# Side-chain changes in an antibody Fv modelled against YoeB

The site on endoribonuclease YoeB considered here poses a problem of charge and polarity. Acidic side chains lie along a helix and a neighbouring loop, mixed with threonines, asparagines and a few nonpolar groups. A binder has to cover this surface while replacing the water that those polar groups lose.

Target sequence: MKQSNWQVKMVRSARGDLKKVRQSYLRDTFSEILATLKTNPFEETQSFEKLTPPAAGKYSRRLNGQHRVVYKVDKAKQIVTILSLSAWPHYK

Starting Fv: VH: EVQLVQSGRGLVRPGGSLRLSCAASGFTFSKHYMSWVRQGPGMGLEWVSTINPSGTLIYYVDSVKGRFTISRDNSKDTLFLHMTSLRAEDTAVYYCAKRYEIDGPIRYLDSWGQGTLVTVSS VL: DIVMTQSPSTLSASVGDRVTITCRASQSIGIFLAWYQQKPGKAPKLLMYKANILHTGVPSRFSGSGSGTEFTLTISSLQTDDFATYYCQKHSVGRYTFGPGTKVEIK

Here is the predicted structure of the unmutated complex.
């Protein structure tokens, strides 16, 4: 119920998209998702979804109608790793 | 249909305490961010506090931080605001409100309670 | 923090008038602005979101426009039910910022 200390990391390939998100109207939405990941990466908000296959331990949260934050969770180490800010296929 | 039914009016002296409640129905309360918004006499709307579904993320306007505590009981679909060290400037109608949860950038308060008048007076 | 302003603070109008209310943000908020209507003694009601999308049950005489830093709410033909105070609003990380309100009064 109370705050958990989850470490949030990001793969290198997602860092370019992060810069674009931070410079856009999505900046505040991403900040809210990041705050959620740091305290409860399983909170059922922001269109939380466990991705298939379930054994991969991957999840998503919606930035908007087109963009998602995709991440994996290591419960034992309490680490969340952001894998992509997907639906930026229109950008290299 | 969404309903937010708030506790009745409160009259309290400066320095006093009061606990407001807001009973929810018609939606899955445990999946929604909830907020308190207040309105002083003849004044505009001022956001007070927000709580996420699990109660792990809590936000306050600076003027009430350390004095007010937002909480929720998801088993009873009820939102609370515990106010302490009350001041005359806290006199207002306090509304509870439900956040719209469809799109990440869309953060609107789509349903509001009827309001609770809190009067802080000597 | 982003400061929201509204103009005019008060306007007087007659039934049938076209009414326009302006909301300005100190920094760009894209299209992510909401409008609320509040009648005396009542709770606010969500009127419009995403700058121009009407909430369920809102009459088509209400319309919105704008993006970035400047937004307008227009009532094409004012009705008696529309005399109220209108607030714009944006959100940032669990926090809400309301404009100061525009009161629409009967002339």

HC and LC denote the binder's heavy and light chains, each numbered sequentially as shown. All structures and outcomes here are computed predictions, untested by experiment.

In the starting design, HC R99 and HC R107 form salt bridges with target E32 on the helix, while LC K90, LC S92 and LC V93 surround target D28. On the acidic loop, HC K31 pairs with target E44, HC N52 hydrogen-bonds to target E43, and HC Y33 and HC P53 rest against target T45. Each trial modifies the running best and is compared with it.

## 1. HC 33 and LC 92

Changing Y to A at HC position 33 and S to G at LC position 92 makes computed binding go down. The changes remove the ring that covers target T45 and the hydroxyl that bonds to target D28. The variant cannot be placed reliably, and either loss could be responsible.

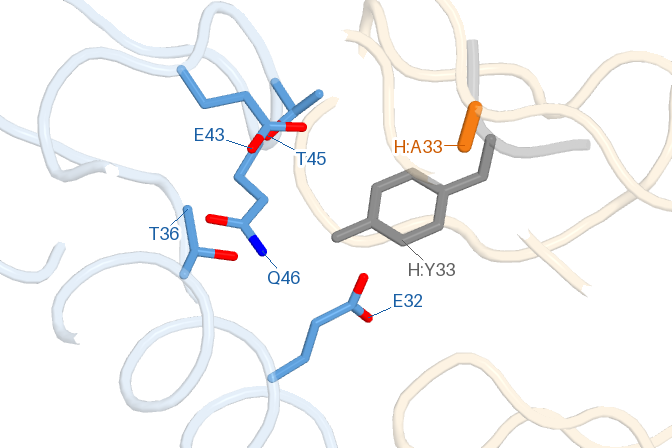
Y to A at HC position 33 near target E32, E43 and T45, with the old side chain gray, the new one orange and target residues blue. In every panel, a dashed line is a polar contact in that particular model; the text follows the consensus of the predictions, so the two can differ.

## 2. HC 55

G to D at HC position 55, in CDR-H2, is predicted to be advantageous. The glycine only grazes target M1, and the aspartate makes similarly faint contact with target K2, whose charge it complements. Nearby, the HC S54 backbone gains a hydrogen bond to target E43 and HC T56 settles against target T39, although HC R107 loses its close fit against target E32. The benefit may therefore come from a better-seated loop. This variant becomes the running best.

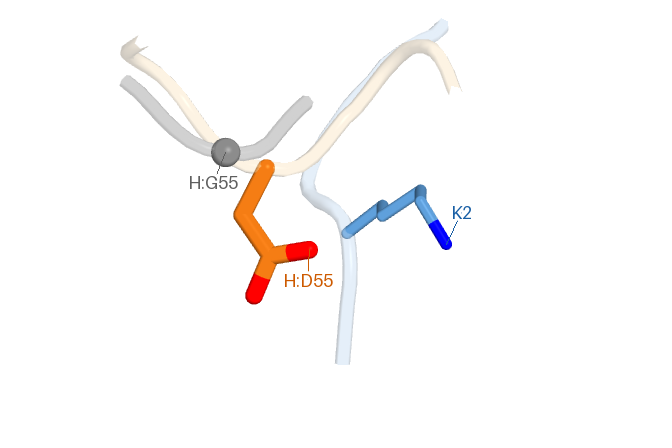
G to D at HC position 55, beside target K2.

## 3. HC 52 and HC 53

With N to H at HC position 52 and P to Q at HC position 53, the Fv is expected to be a much weaker binder. The asparagine hydrogen-bonds to target E43, and the proline fits against target E43 and T45. No dependable pose emerges for the variant. Larger side chains and the loss of proline's rigidity could both disturb CDR-H2.

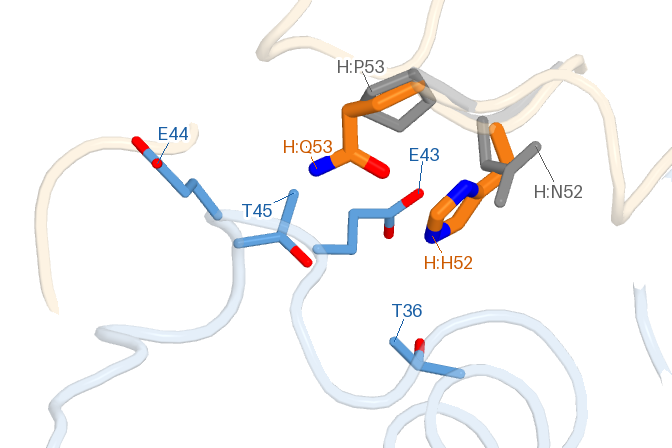
N to H at HC position 52 and P to Q at HC position 53, overlaid on the earlier pose near target E43, E44 and T45.

## 4. HC 31 and HC 105

Computed binding goes up sharply with K to R at HC position 31 and P to D at HC position 105. In CDR-H1, arginine keeps the lysine's salt bridge to target E44. In CDR-H3, aspartate lies against target N64, as proline did. These unchanged contacts do not explain the gain or show which change supplies it. Both are carried forward.

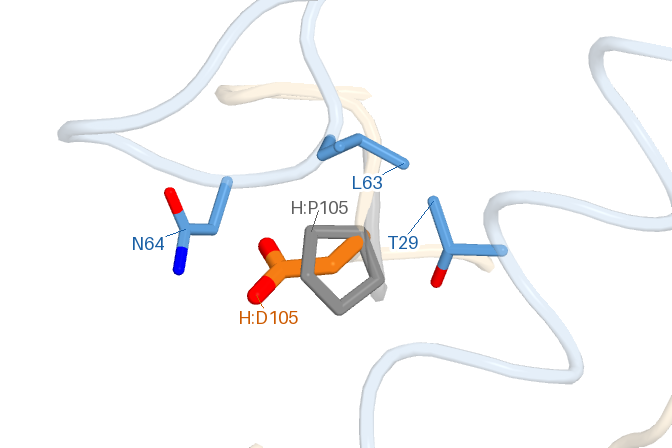
P to D at HC position 105, with target T29, L63 and N64.

## 5. HC 56 and LC 93

T to V at HC position 56, together with V to D at LC position 93, is predicted to be very damaging. The first removes the hydroxyl that bonds to target T39. The second puts a carboxylate where valine lay against the acidic target D28 and E32. Both are plausible liabilities, but the variant's placement is too uncertain to describe new contacts.

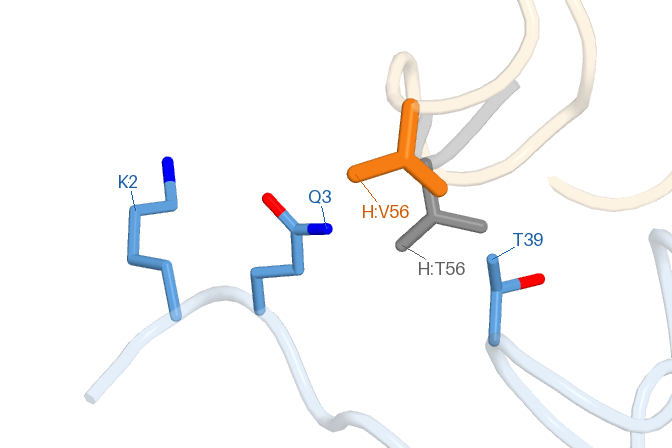
T to V at HC position 56, with target K2, Q3 and T39.

## 6. HC 56 and LC 92

Pairing T to V at HC position 56 with S to A at LC position 92 also lowers computed binding steeply. Each change removes a hydroxyl, one bonded to target T39 and the other to target D28, at opposite ends of the helix. The pose is again unresolved, and the two effects cannot be separated.

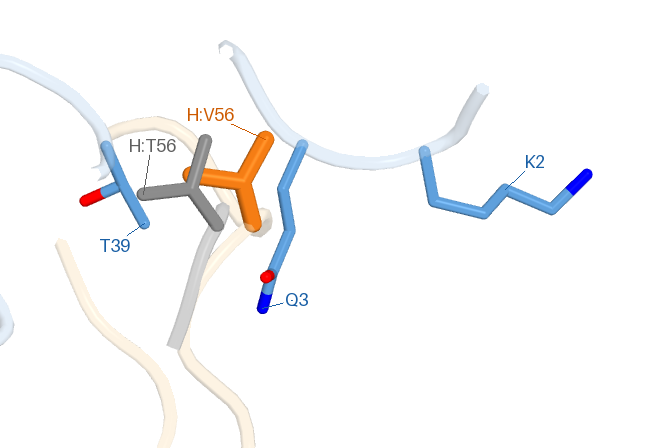
T to V at HC position 56, near target K2, Q3 and T39.

## 7. HC 55 and LC 92

Reverting D to G at HC position 55 while changing S to A at LC position 92 is predicted to be very harmful. HC D55 has no persistent target contact in the running best, whereas LC S92 bonds to target D28. The variant finds no reliable pose. Undoing the earlier favourable change may contribute alongside the missing hydroxyl.

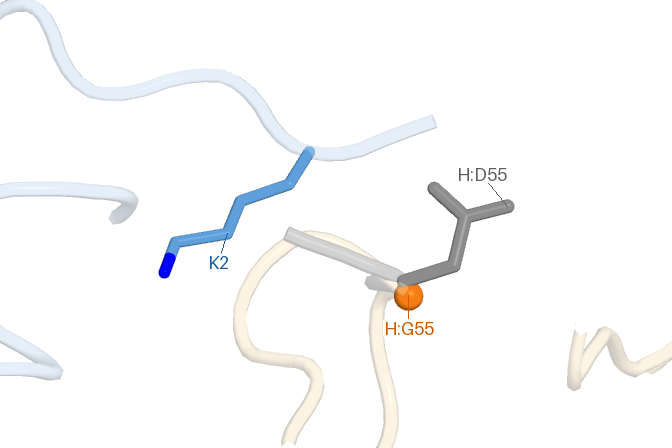
D to G at HC position 55, beside target K2.

## 8. LC 93

On its own, V to D at LC position 93 gives what is expected to be a far weaker binder. The valine in CDR-L3 lies against target D28 and E32, and its replacement brings negative charge close to target D28. The adjacent LC S92 loses its hydrogen bond to that residue, while HC R107 regains close contact with target E32. Repulsion between carboxylates is the likely cause of the decline.

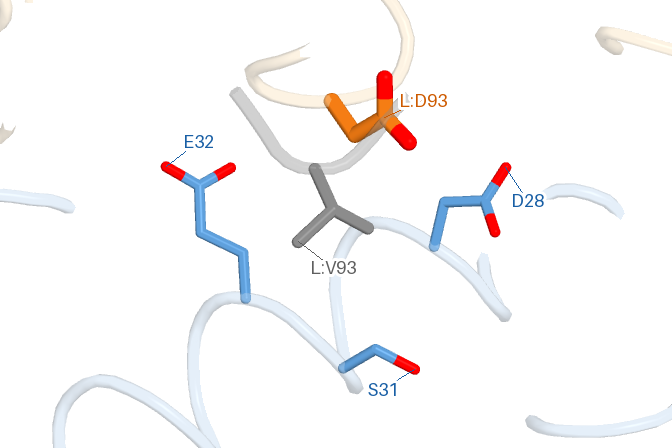
V to D at LC position 93, with target D28, S31 and E32.

## 9. HC 56

T to V at HC position 56 alone makes computed binding go down sharply, and the pose becomes uncertain. Threonine both touches and hydrogen-bonds to target T39. Valine has nearly the same shape but carries a methyl in place of the hydroxyl, which suggests that the polar group matters. This change would be enough to account for the declines in trials 5 and 6.

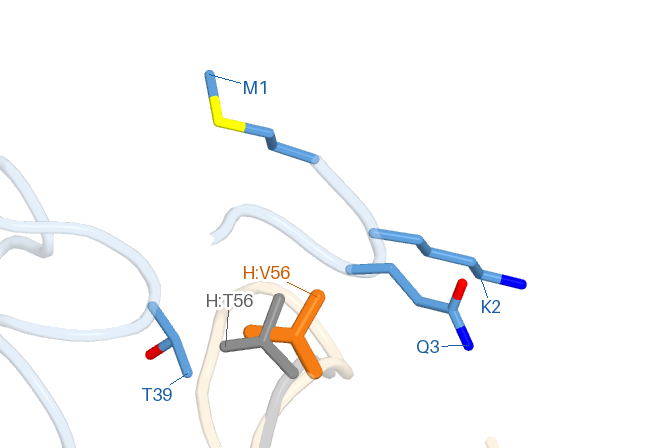
T to V at HC position 56, with target M1, K2, Q3 and T39.

## 10. LC 92 and LC 93

S to A at LC position 92 with V to D at LC position 93 is predicted to be damaging. Alanine only brushes target D28, where serine formed a hydrogen bond, and the aspartate again sits near that like charge. The decline is smaller than with the aspartate alone, a difference the contacts leave unexplained.

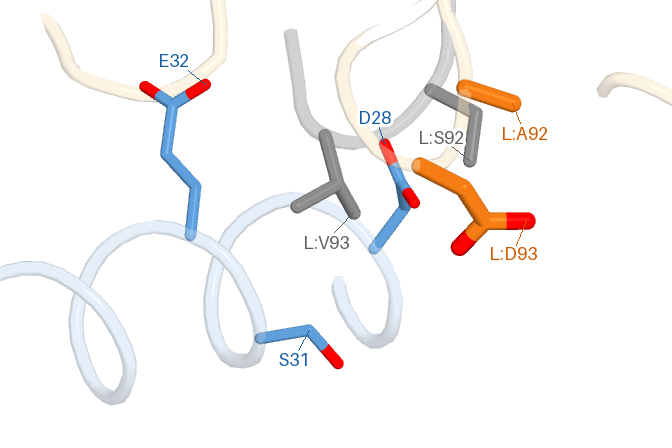
S to A at LC position 92 and V to D at LC position 93, with target D28, S31 and E32.

## 11. HC 100 and LC 29

Y to L at HC position 100 and I to V at LC position 29 are together predicted to be helpful. Neither position holds a lasting target contact before or after. Elsewhere in CDR-H3, HC I102 gains a main-chain hydrogen bond with target S47, and HC D103 bonds to target S47 and lies against target R62. HC R107 loses its salt bridge to target E32. The smaller side chains may act indirectly through loop shape, though neither can be credited separately. The pair enters the running best.

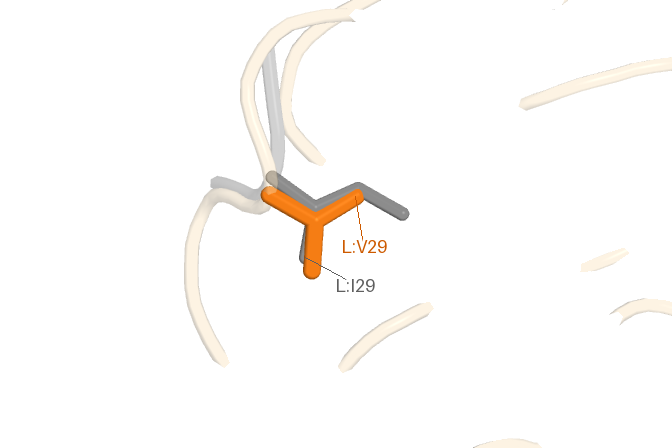
I to V at LC position 29, with no target residue close enough to be drawn.

## 12. HC 57 and LC 30

After L to V at HC position 57 and G to I at LC position 30, computed binding falls a long way. Valine keeps the leucine's contact with target A35, and isoleucine meets target Y25, which glycine scarcely reached. HC Y33 also gains contact with target E32. These contacts do not account for the loss; a branched residue replacing glycine might strain CDR-L1.

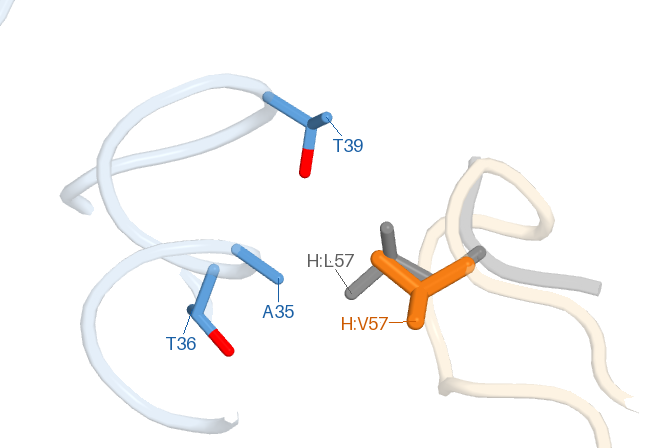
L to V at HC position 57, with target A35, T36 and T39.

## 13. HC 33 and HC 104

Y to K at HC position 33 plus G to A at HC position 104 is expected to make a much weaker binder. Lysine trades the ring's contact with target T45 for a salt bridge to target E32. Alanine touches target T29, and the main-chain hydrogen bond at this position moves from target R62 to L63. The whole pose shifts, separating HC N52 and HC P53 from target E43 and bringing HC E101 near the like charge of target E32. The new salt bridge apparently cannot offset this rearrangement.

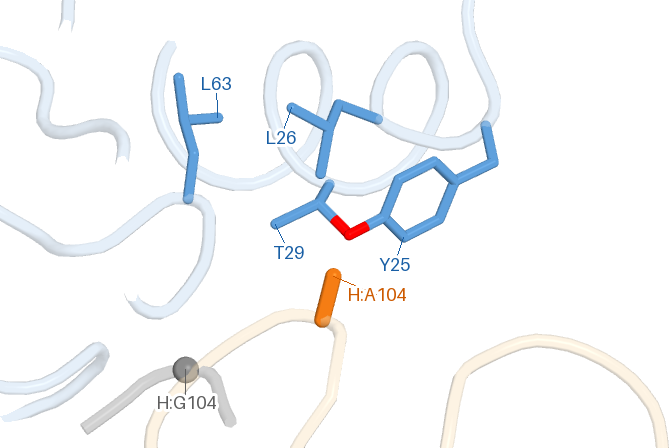
G to A at HC position 104, with target Y25, L26, T29 and L63 and the old binder overlaid on the new pose.

## 14. HC 33 and LC 93

Y to F at HC position 33 with V to F at LC position 93 is predicted to be strongly harmful. HC F33 still covers target T45 and also reaches target E32, but has no hydroxyl. LC F93 contacts target S31 instead of target D28 and E32, and HC S54 loses its hydrogen bond to target N40. The LC ring may be too bulky for the valine's place, though the HC change could also contribute.

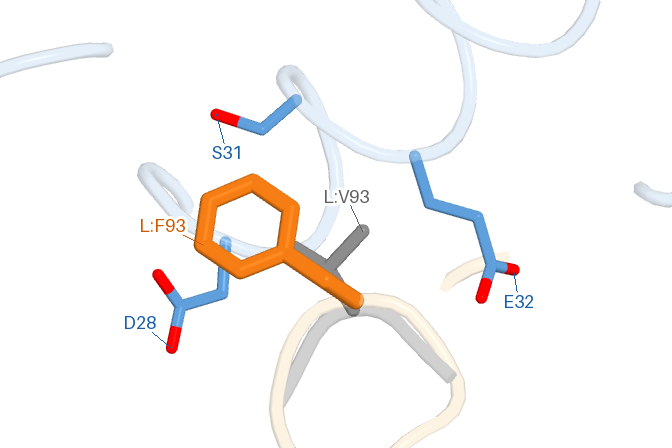
V to F at LC position 93, with target D28, S31 and E32.

## 15. HC 99

Computed binding goes down greatly with R to Y at HC position 99. Arginine forms a salt bridge with target E32, whereas tyrosine makes no sustained target contact. HC Y33 and HC Y59 now hydrogen-bond to that glutamate, but contacts lapse between HC N52 and target E43, HC S54 and target N40, and HC I102 and target S47. Neutral donors seem a poor substitute for positive charge here.

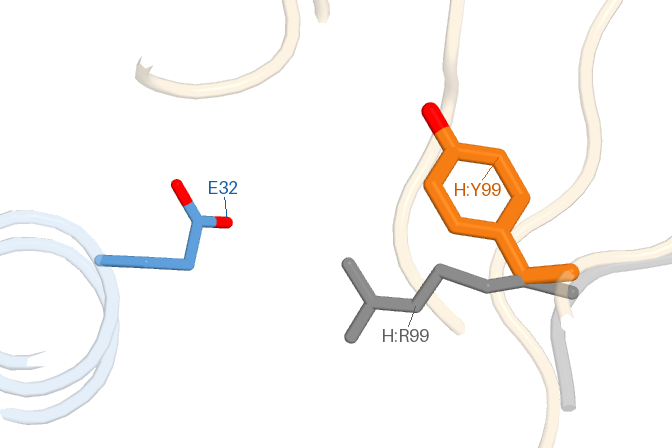
R to Y at HC position 99, beside target E32.

## 16. HC 31 and HC 101

R to K at HC position 31 and E to D at HC position 101 are predicted to be tolerated, leaving computed binding about level. Lysine preserves the salt bridge to target E44, so either base appears to serve. The shorter acid gives up only marginal contact with target T45 and Q46, and LC V93 gains contact with target S31. The running best is retained.

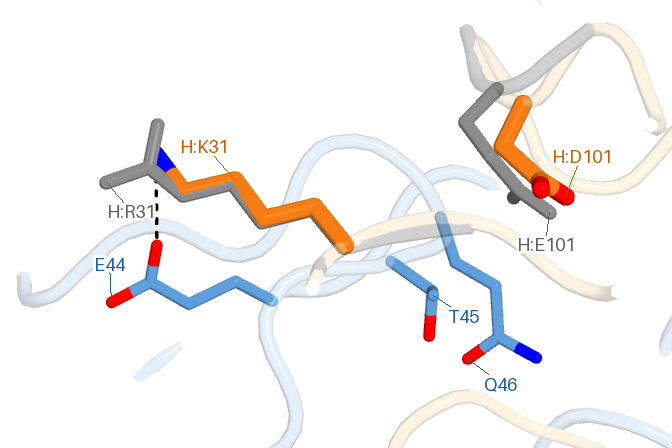
R to K at HC position 31 and E to D at HC position 101, with target E44, T45 and Q46.

## 17. HC 56 and HC 57

Changing T to S at HC position 56 and L to F at HC position 57 is predicted to be severely damaging, and no trustworthy pose results. Serine keeps a hydroxyl but lacks the methyl that may help threonine fit against target T39. Phenylalanine could crowd the helix where leucine meets target A35. Either could be the cause.

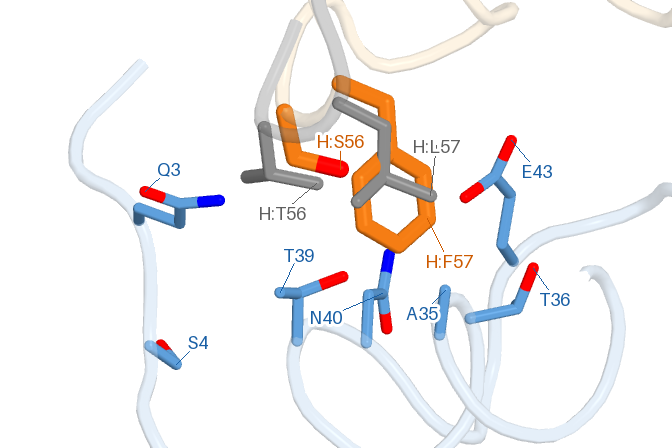
T to S at HC position 56 and L to F at HC position 57, with target A35, T36, T39 and N40.

## 18. HC 54 and LC 32

With S to K at HC position 54 and F to I at LC position 32, the Fv is expected to be a weaker binder. Serine hydrogen-bonds to target N40 and E43, while lysine hardly reaches either despite its opposite charge to the glutamate. Isoleucine keeps the phenylalanine's contact with target Y25. New interactions join HC E101 to target T45, HC D105 to target Y25 and HC R107 to target E32. These may fail to repay the serine's lost bonds, although the smaller LC side chain could share the cost.

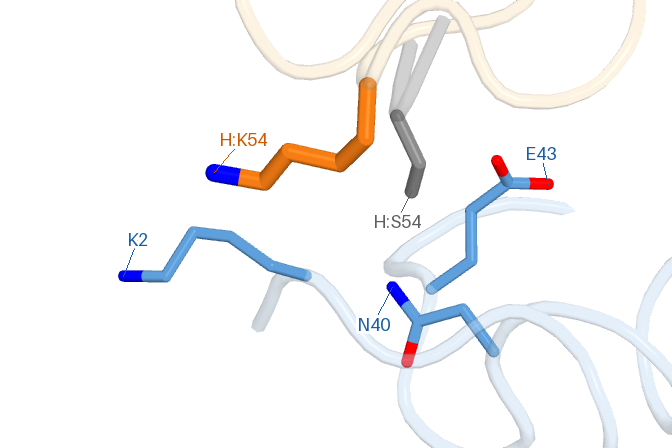
S to K at HC position 54, with target K2, N40 and E43.

## What the predictions favor at this site

The overall best design comes from trial 11. It carries K to R at position 31, G to D at position 55, Y to L at position 100 and P to D at position 105 in HC, and I to V at position 29 in LC. Its interface is modelled with confidence, and it is expected to be a much stronger binder than the start.

Final Fv: VH: EVQLVQSGRGLVRPGGSLRLSCAASGFTFSRHYMSWVRQGPGMGLEWVSTINPSDTLIYYVDSVKGRFTISRDNSKDTLFLHMTSLRAEDTAVYYCAKRLEIDGDIRYLDSWGQGTLVTVSS VL: DIVMTQSPSTLSASVGDRVTITCRASQSVGIFLAWYQQKPGKAPKLLMYKANILHTGVPSRFSGSGSGTEFTLTISSLQTDDFATYYCQKHSVGRYTFGPGTKVEIK

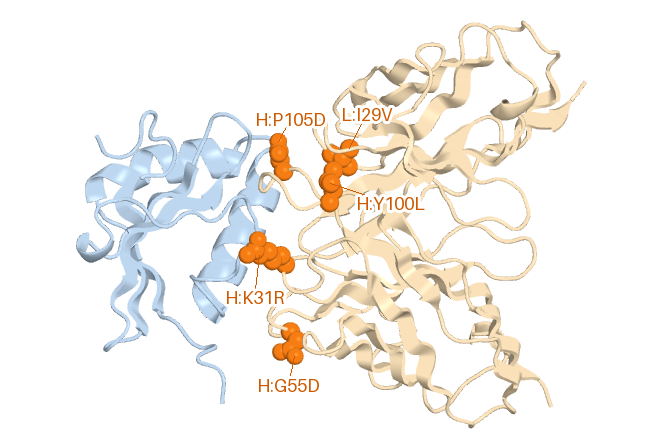
The final complex, with the target pale blue, the binder pale orange and side chains that differ from the start shown as orange spheres.

The predictions favor positive charge at specific places: arginine at HC 99 for target E32, and arginine or lysine at HC 31 for target E44. They also favor a compact, polar CDR-H2, with HC N52, S54 and T56 hydrogen-bonding among target T39, N40 and E43. HC D55 belongs to this loop and pairs with target K2 in the final model. In CDR-H3, HC I102, G104 and D105 make main-chain bonds with target S47, R62 and L63, respectively, and HC D103 adds polar contacts.

Beside target D28, the preferred arrangement is a hydroxyl at LC 92 and a small, uncharged side chain at LC 93. HC Y33, HC P53, HC L57 and LC F32 supply close surface contact. Single changes give the clearest evidence for HC D55, HC T56, HC R99 and LC V93; the other preferences rest on paired changes or modelled contacts.

The predictions argue against an acid next to target D28, loss of the hydroxyl facing target T39, and removal of the arginine paired with target E32. They also caution against adding bulk or charge at the expense of existing hydrogen bonds.